Interviewer: How does an antibody grip a surface where greasy methionines, leucines and an isoleucine lie among charged side chains? That is the problem posed by this site on the sulfurtransferase TusB, from an unclassified Nitrospirota.

The target: MIVMIKSAPDTTDGALGLNLATQSGADLVLMQNGVYFAQKNRLGTFSGNVYVMDDDKRLRGLKDSDLDERAKIIDYDKLTDIITGGKKVTGMF

The starting antibody Fv: VH: QVQLQQSGAELVKPGASVKISCKASGVDSRILFINWVKQRPGKGLEWIGQIFVYKGKTNYNGKFKGKATLTADKSSSTAYMQLSSLSSEDSAVYFCARDPYFDFDGGMAYWGQGTSVTVSS VL: DIQMTQTTSSLSASLGDRVTISCRASQDVEGFLNWYQQKPDGTVKLLIYYSSFLASGVPSRFSGSGSGTDYSLTISNLEQEDIATYFCQQSWYYPYTFGGGTKLEIK

The predicted pose of the binder on its target:
Amino acid sequence: MIVMIKSAPDTTDGALGLNLATQSGADLVLMQNGVYFAQKNRLGTFSGNVYVMDDDKRLRGLKDSDLDERAKIIDYDKLTDIITGGKKVTGMF
Amino acid sequence: QVQLQQSGAELVKPGASVKISCKASGVDSRILFINWVKQRPGKGLEWIGQIFVYKGKTNYNGKFKGKATLTADKSSSTAYMQLSSLSSEDSAVYFCARDPYFDFDGGMAYWGQGTSVTVSS
Amino acid sequence: DIQMTQTTSSLSASLGDRVTISCRASQDVEGFLNWYQQKPDGTVKLLIYYSSFLASGVPSRFSGSGSGTDYSLTISNLEQEDIATYFCQQSWYYPYTFGGGTKLEIK
């Protein structure tokens, strides 16, 4: 399963999205303010793949060195491959 | 902010074709999925199919293959549905619906206003 | 195809009531179950996605629950604006399918 998060870590929706992804063993796609989850020490016990939208990261001034080592920075072509790759996708976080 | 605007009502003859449009605004077309849903008067909802506007990839309900053809223009964020060989069973309201940010698994947060198609002999 | 069944086609309740609308899938849909509201004017909006998550802008008096094949929508403290038809819809397998709807009326 893929969980998409657009909300910041300090929001109810963002926290719900991370919790769902952790409990379901999902991969994360982080967009908009959700890219802040890719900062170090933001993911708790989550162990899946972490995908970060490059445009949203750069817009918010995040450097690659600010990110968790698991963070895989992606563009929209890679996002397309991920969301059409056969895994179920859920978002609203 | 997100709006889906559908083309106007159609009154058509049996055997004809009709093409209805769904223009999305306030949305990033690079992750835009548009679903099409049929509702006959007093009936439930039927999913026709969806189109990934950025790449043009389609998924159809097999019931509507050969009846419906989904296309898109990514530069204008507009999806189209053509219905062919119209019969009285095709008389319905047709909705477009989408949620590129919140529910890619078929949850449809935003709906167009509906397009009425009436097939009369 | 996965068949979605809403055995109650219409429901009558009073303002302030708590109502529950049931939905059954013909096979496990793994929580990929959504709820929609269609107002009398024909407008449709998403209420609940992934069985229990509240869509943006939806009042907290709406809630969803269930798993496997059995799902429910609950409306607490029923209001006049809740007069509508409610549809469940599975998004686990193509084609996506809807329940037959439950029309809610206020007496």

Designer: It has to cover nonpolar patches on helices and strands while leaving charges with partners or water. All structures and binding outcomes here are computed predictions, with nothing measured experimentally. Numbering runs sequentially along each chain, following no antibody scheme.

Interviewer: What does serine in place of heavy-chain Asp103 do?

Designer: It ranks about level with the start, which stays the running best. In CDR-H3, the aspartate only grazes target Gly91 and Met92, and serine grazes just Gly91, so little seems at stake in this pose.

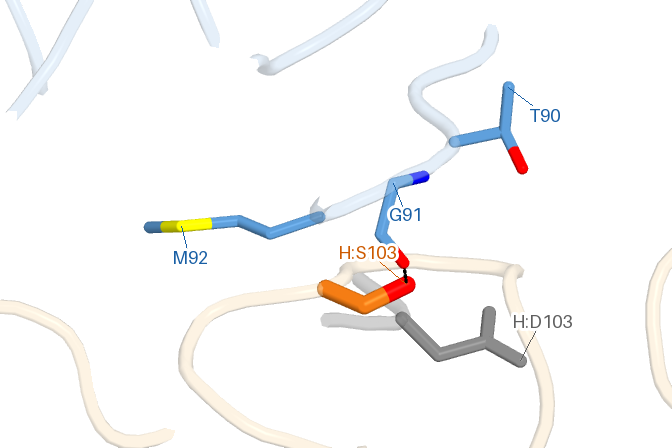
Serine (orange) in place of heavy-chain Asp103 (gray), with target Thr90, Gly91 and Met92 (blue). In every panel, a dashed line is a polar contact in that particular model; some don't hold up in repeat predictions, and the text doesn't count them.

Interviewer: And serine in place of heavy-chain Asp99?

Designer: Predicted binding hardly changes, and the mutation is dropped. Neither residue at this CDR-H3 position makes a lasting target contact, and packing elsewhere is both gained and lost.

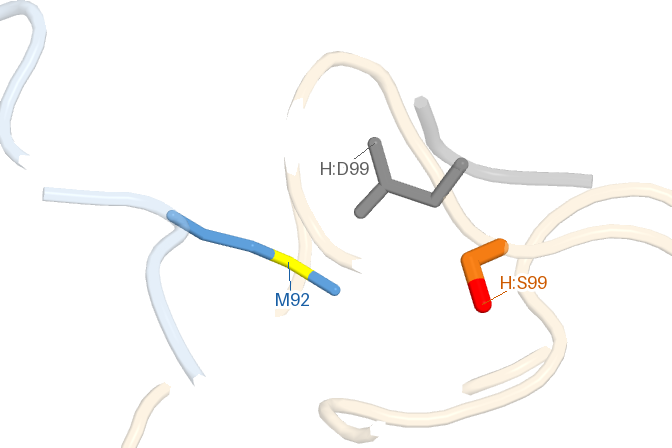
Serine in place of heavy-chain Asp99, with target Met92.

Interviewer: What about aspartate in place of light-chain Ser91?

Designer: It ranks about the same, so the start stands. Both residues make a backbone hydrogen bond from CDR-L3 to target Lys88, and the added charge forms no salt bridge.

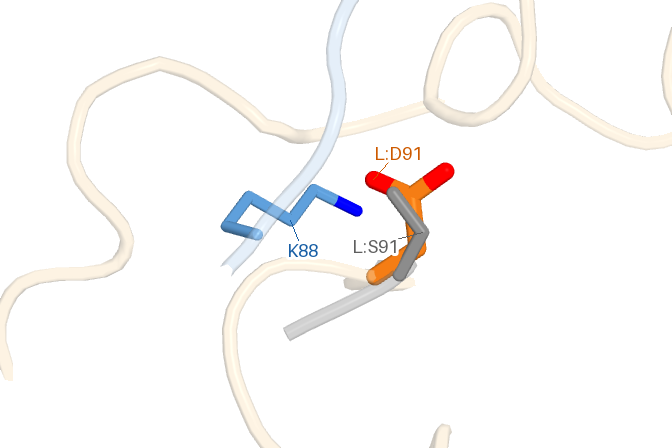
Aspartate in place of light-chain Ser91, with target Lys88.

Interviewer: On the heavy chain, threonine in place of Lys57 and aspartate in place of Gly107?

Designer: This mutant is predicted to bind more tightly and becomes the running best. The CDR-H2 lysine only brushes target Thr84, and neither new residue holds a target contact. The benefit may be indirect: heavy-chain Tyr54, Tyr101 and Phe102 gain packing against target Thr80, Thr90 and Val89, respectively. Neither mutation can be credited alone.

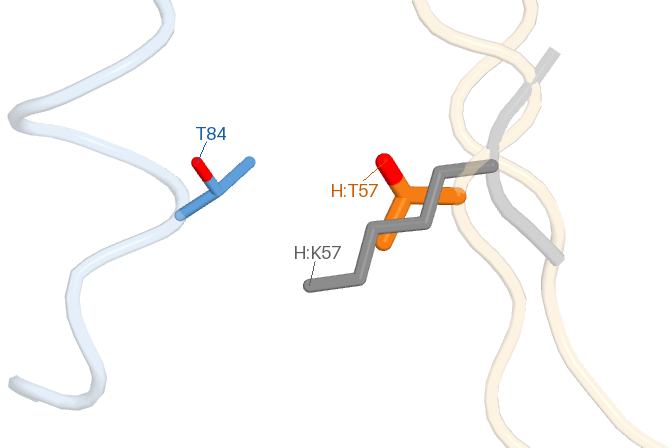
Threonine in place of heavy-chain Lys57, with target Thr84.

Interviewer: Serine in place of heavy-chain Asp28, isoleucine in place of heavy-chain Phe52, and glutamine in place of light-chain Tyr50?

Designer: Together they rank worse than the running best. The CDR-H2 phenylalanine covers target Thr80 and Thr84, whereas isoleucine reaches only Thr84. Glutamine trades packing on target Leu20 for packing and a hydrogen bond at Thr90, and serine loses a faint contact with target Tyr76. Reduced aromatic coverage is a plausible cause.

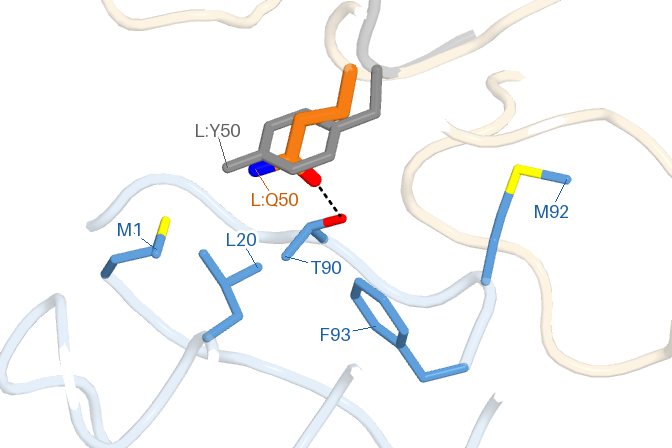
Glutamine in place of light-chain Tyr50, with target Leu20, Thr90 and Met92.

Interviewer: How about lysine in place of heavy-chain Tyr101, with asparagine in place of light-chain Phe53?

Designer: The pair is predicted to bind more weakly. Lysine gives up the tyrosine's packing on target Thr90, and the backbone pairing moves from target Gly91 to Met92. In CDR-L2, asparagine merely skims target Leu16 and Phe93, where the ring lies snugly. Polar replacements probably cover these surfaces poorly.

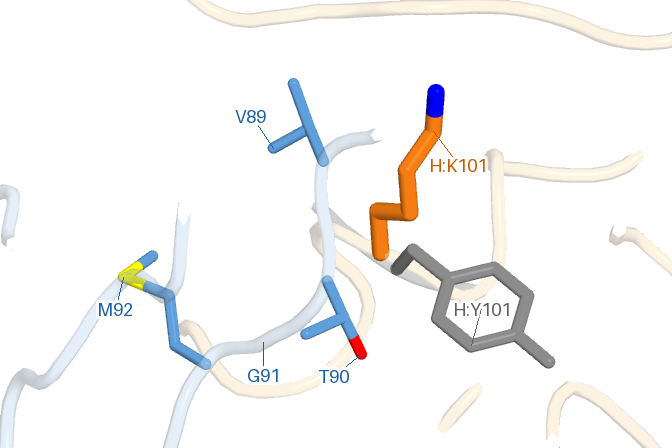
Lysine in place of heavy-chain Tyr101, with target Thr90, Gly91 and Met92.

Interviewer: Arginine in place of heavy-chain Tyr54, phenylalanine in place of heavy-chain Tyr101, and leucine in place of light-chain Phe53?

Designer: This mutant ranks worse, although arginine turns a hydrogen bond with target Asp77 into a salt bridge. Leucine keeps target Leu16 but loses Phe93, and the new phenylalanine moves the backbone pairing to target Met92. The previous mutant shares that shift and the lost Phe93 packing, so either could matter.

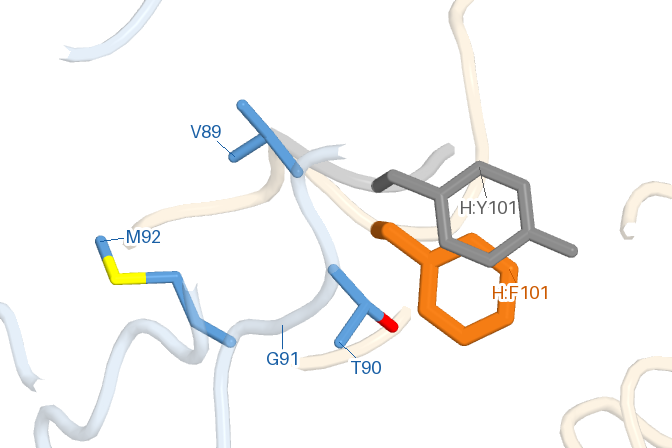
Phenylalanine in place of heavy-chain Tyr101, with target Thr90, Gly91 and Met92.

Interviewer: What of histidine in place of heavy-chain Tyr54?

Designer: It is predicted to bind about as well, and the running best stands. The hydrogen bond to target Asp77 disappears and packing on target Thr80 fades, suggesting that neither is essential.

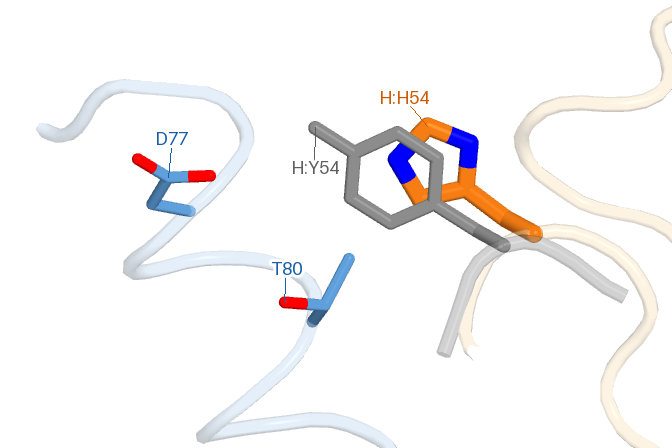
Histidine in place of heavy-chain Tyr54, with target Asp77 and Thr80.

Interviewer: And isoleucine in place of heavy-chain Asp28?

Designer: That ranks better and is carried forward. Aspartate grazes target Tyr76, while isoleucine has no persistent contact. Nearby, heavy-chain Arg30 gains a backbone hydrogen bond to that tyrosine, and heavy-chain Ile31 and Phe52 settle against target Met31 and Ile83, respectively. The mutation may help position CDR-H1.

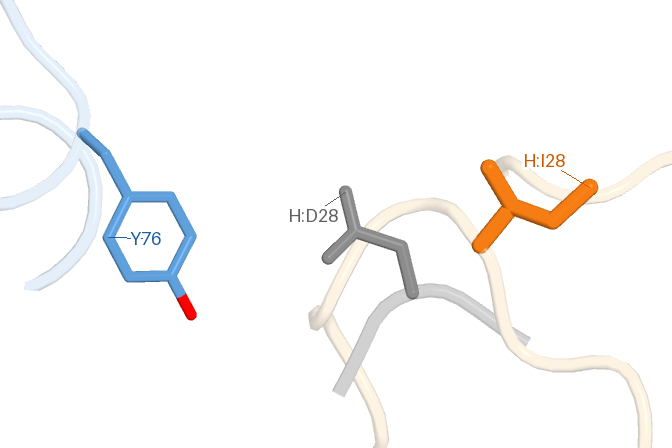
Isoleucine in place of heavy-chain Asp28, with target Tyr76.

Interviewer: On the light chain, isoleucine in place of Phe32 and arginine in place of Tyr96?

Designer: Predicted binding is far worse. In the running best, the phenylalanine rests against target Met1, Lys88 and Thr90, and the tyrosine hydrogen-bonds to that lysine. The mutant cannot be placed reliably, so lost packing and repulsion between arginine and lysine remain guesses.

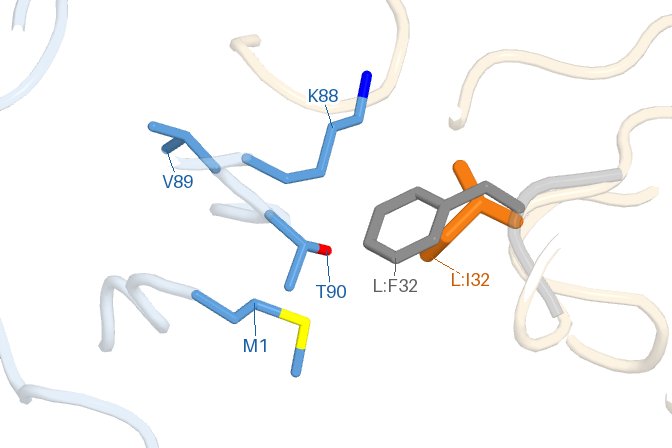
Isoleucine in place of light-chain Phe32, overlaid on the earlier pose, with target Met1, Lys88 and Thr90.

Interviewer: Serine in place of heavy-chain Gly56, aspartate in place of heavy-chain Ala109, and alanine in place of light-chain Ser91?

Designer: The trio is predicted to bind better and joins the running best. Neither heavy-chain position engages the target steadily, before or after, and alanine preserves the backbone hydrogen bond to target Lys88. Light-chain Trp92 gains packing on target Met1, but CDR-H3 loses contacts, so the interface offers no clear explanation.

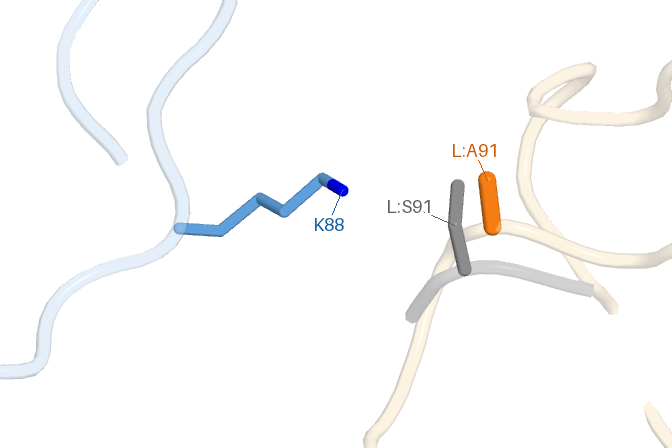
Alanine in place of light-chain Ser91, with target Lys88.

Interviewer: What happens with aspartate in place of heavy-chain Tyr54?

Designer: It ranks far worse. By now the tyrosine only brushes target Tyr76, whereas aspartate packs and hydrogen-bonds there. However, heavy-chain Ile31 leaves target Met31, and heavy-chain Lys55 loses its hydrogen bond to target Thr84. Since histidine is tolerated in an earlier design, the trouble may be negative charge near target Asp77 and Asp81.

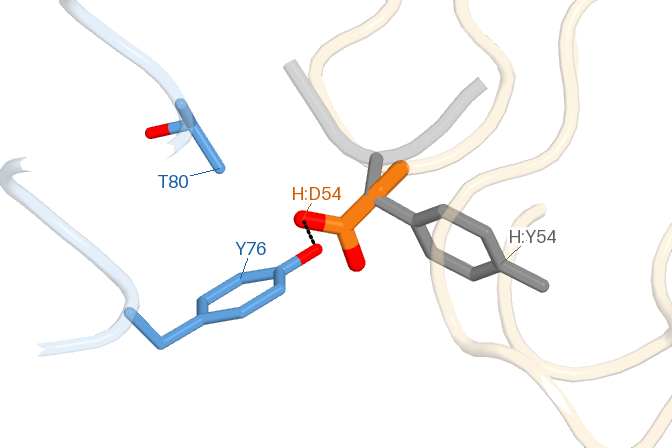
Aspartate in place of heavy-chain Tyr54, with target Tyr76 and Thr80.

Interviewer: Leucine in place of heavy-chain Lys55, histidine in place of heavy-chain Thr57, and methionine in place of light-chain Phe53?

Designer: This mutant is predicted to bind far more weakly. Beforehand, the lysine forms a salt bridge with target Asp81 and hydrogen-bonds to Thr84, the threonine lies against that same Thr84, and the phenylalanine covers target Met92. No trustworthy pose emerges afterward. Leucine cannot form a salt bridge, which makes it one suspect.

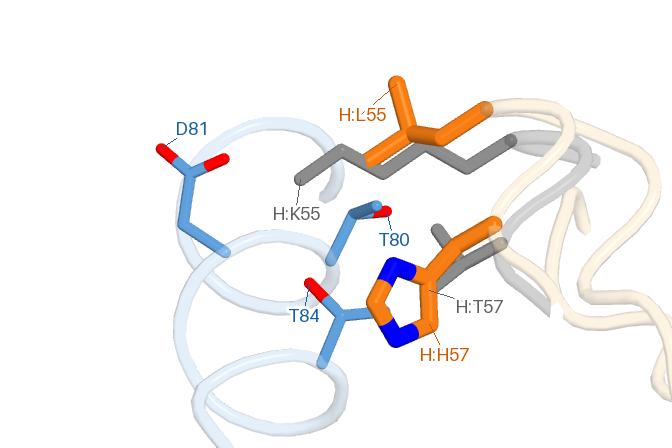
Leucine and histidine in place of heavy-chain Lys55 and Thr57, with target Thr80, Asp81 and Thr84.

Interviewer: On the heavy chain, proline in place of Arg30, leucine in place of Ile34, and glutamate in place of Asp107?

Designer: They rank far worse, and the pose moves. Proline still lies against target Tyr76 but lacks arginine's backbone hydrogen bond. The other positions make no stable target contact either way. Proline's rigidity and missing amide hydrogen could disturb CDR-H1, though its effect is not isolated.

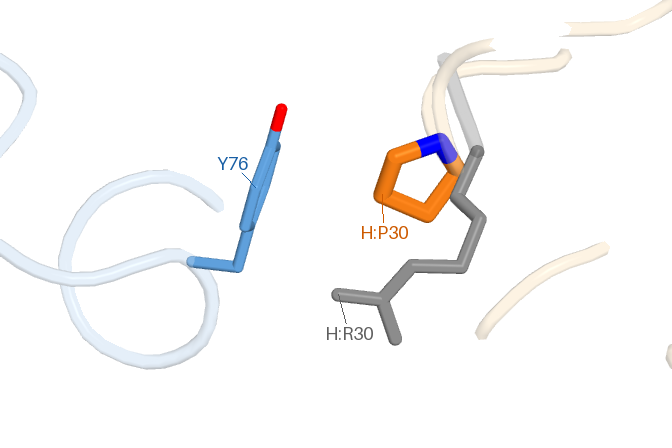
Proline in place of heavy-chain Arg30, with target Tyr76.

Interviewer: And asparagine in place of heavy-chain Asp103?

Designer: It is predicted to bind far worse. Aspartate now has a backbone hydrogen bond to target Lys6, while asparagine only skims target Val89. The antibody shifts, losing hydrogen bonds to target Tyr76 and Thr84. Serine is tolerated in the starting design, which lacks the Lys6 contact, so this position's importance probably depends on its surroundings.

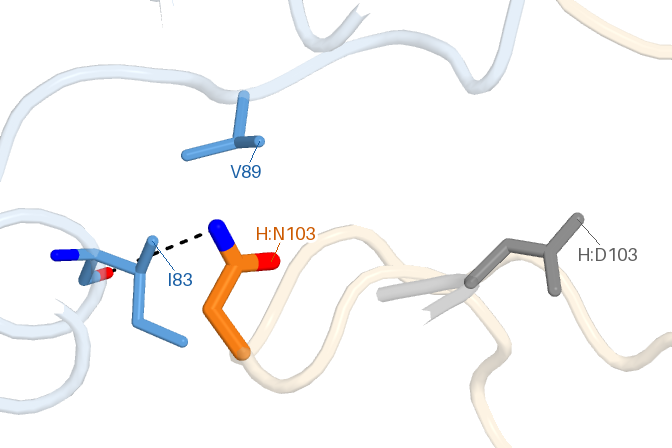
Asparagine in place of heavy-chain Asp103, with the earlier binder overlaid on the new pose beside target Ile83 and Val89.

Interviewer: Which design is best overall?

Designer: The one with heavy-chain Ile28, Ser56, Thr57, Asp107 and Asp109, plus light-chain Ala91. It ranks far better than the start, and its interface is confidently predicted.

Its sequence: VH: QVQLQQSGAELVKPGASVKISCKASGVISRILFINWVKQRPGKGLEWIGQIFVYKSTTNYNGKFKGKATLTADKSSSTAYMQLSSLSSEDSAVYFCARDPYFDFDGDMDYWGQGTSVTVSS VL: DIQMTQTTSSLSASLGDRVTISCRASQDVEGFLNWYQQKPDGTVKLLIYYSSFLASGVPSRFSGSGSGTDYSLTISNLEQEDIATYFCQQAWYYPYTFGGGTKLEIK

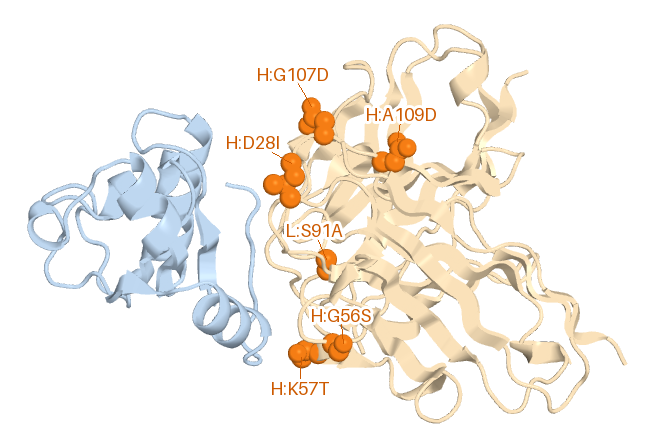
The final complex, with the target pale blue, the binder pale orange and side chains changed from the start as orange spheres.

Interviewer: So what does this target want from a binder?

Designer: The predictions favor aromatic packing with a few polar anchors. On the helical side, heavy-chain Phe33 and Phe52 cover target Ile83, heavy-chain Lys55 pairs with target Asp81, and heavy-chain Arg30 holds target Tyr76. Along the strands, heavy-chain Tyr101 pairs backbones with target Gly91, heavy-chain Phe102 and Phe104 cover target Met4, and heavy-chain Asp103 meets target Lys6. Light-chain Tyr49, Tyr50 and Phe53 gather around target Met92, while light-chain Phe32 and Trp92 lie against target Lys88.

They also favor isoleucine at heavy-chain position 28, outside the direct contacts. They disfavor aspartate at heavy-chain 54 and, in the final setting, asparagine at heavy-chain 103. Less certainly, because those mutations come in groups, they argue against replacing the packing rings with nonaromatic side chains, removing heavy-chain Lys55, or putting proline at heavy-chain 30.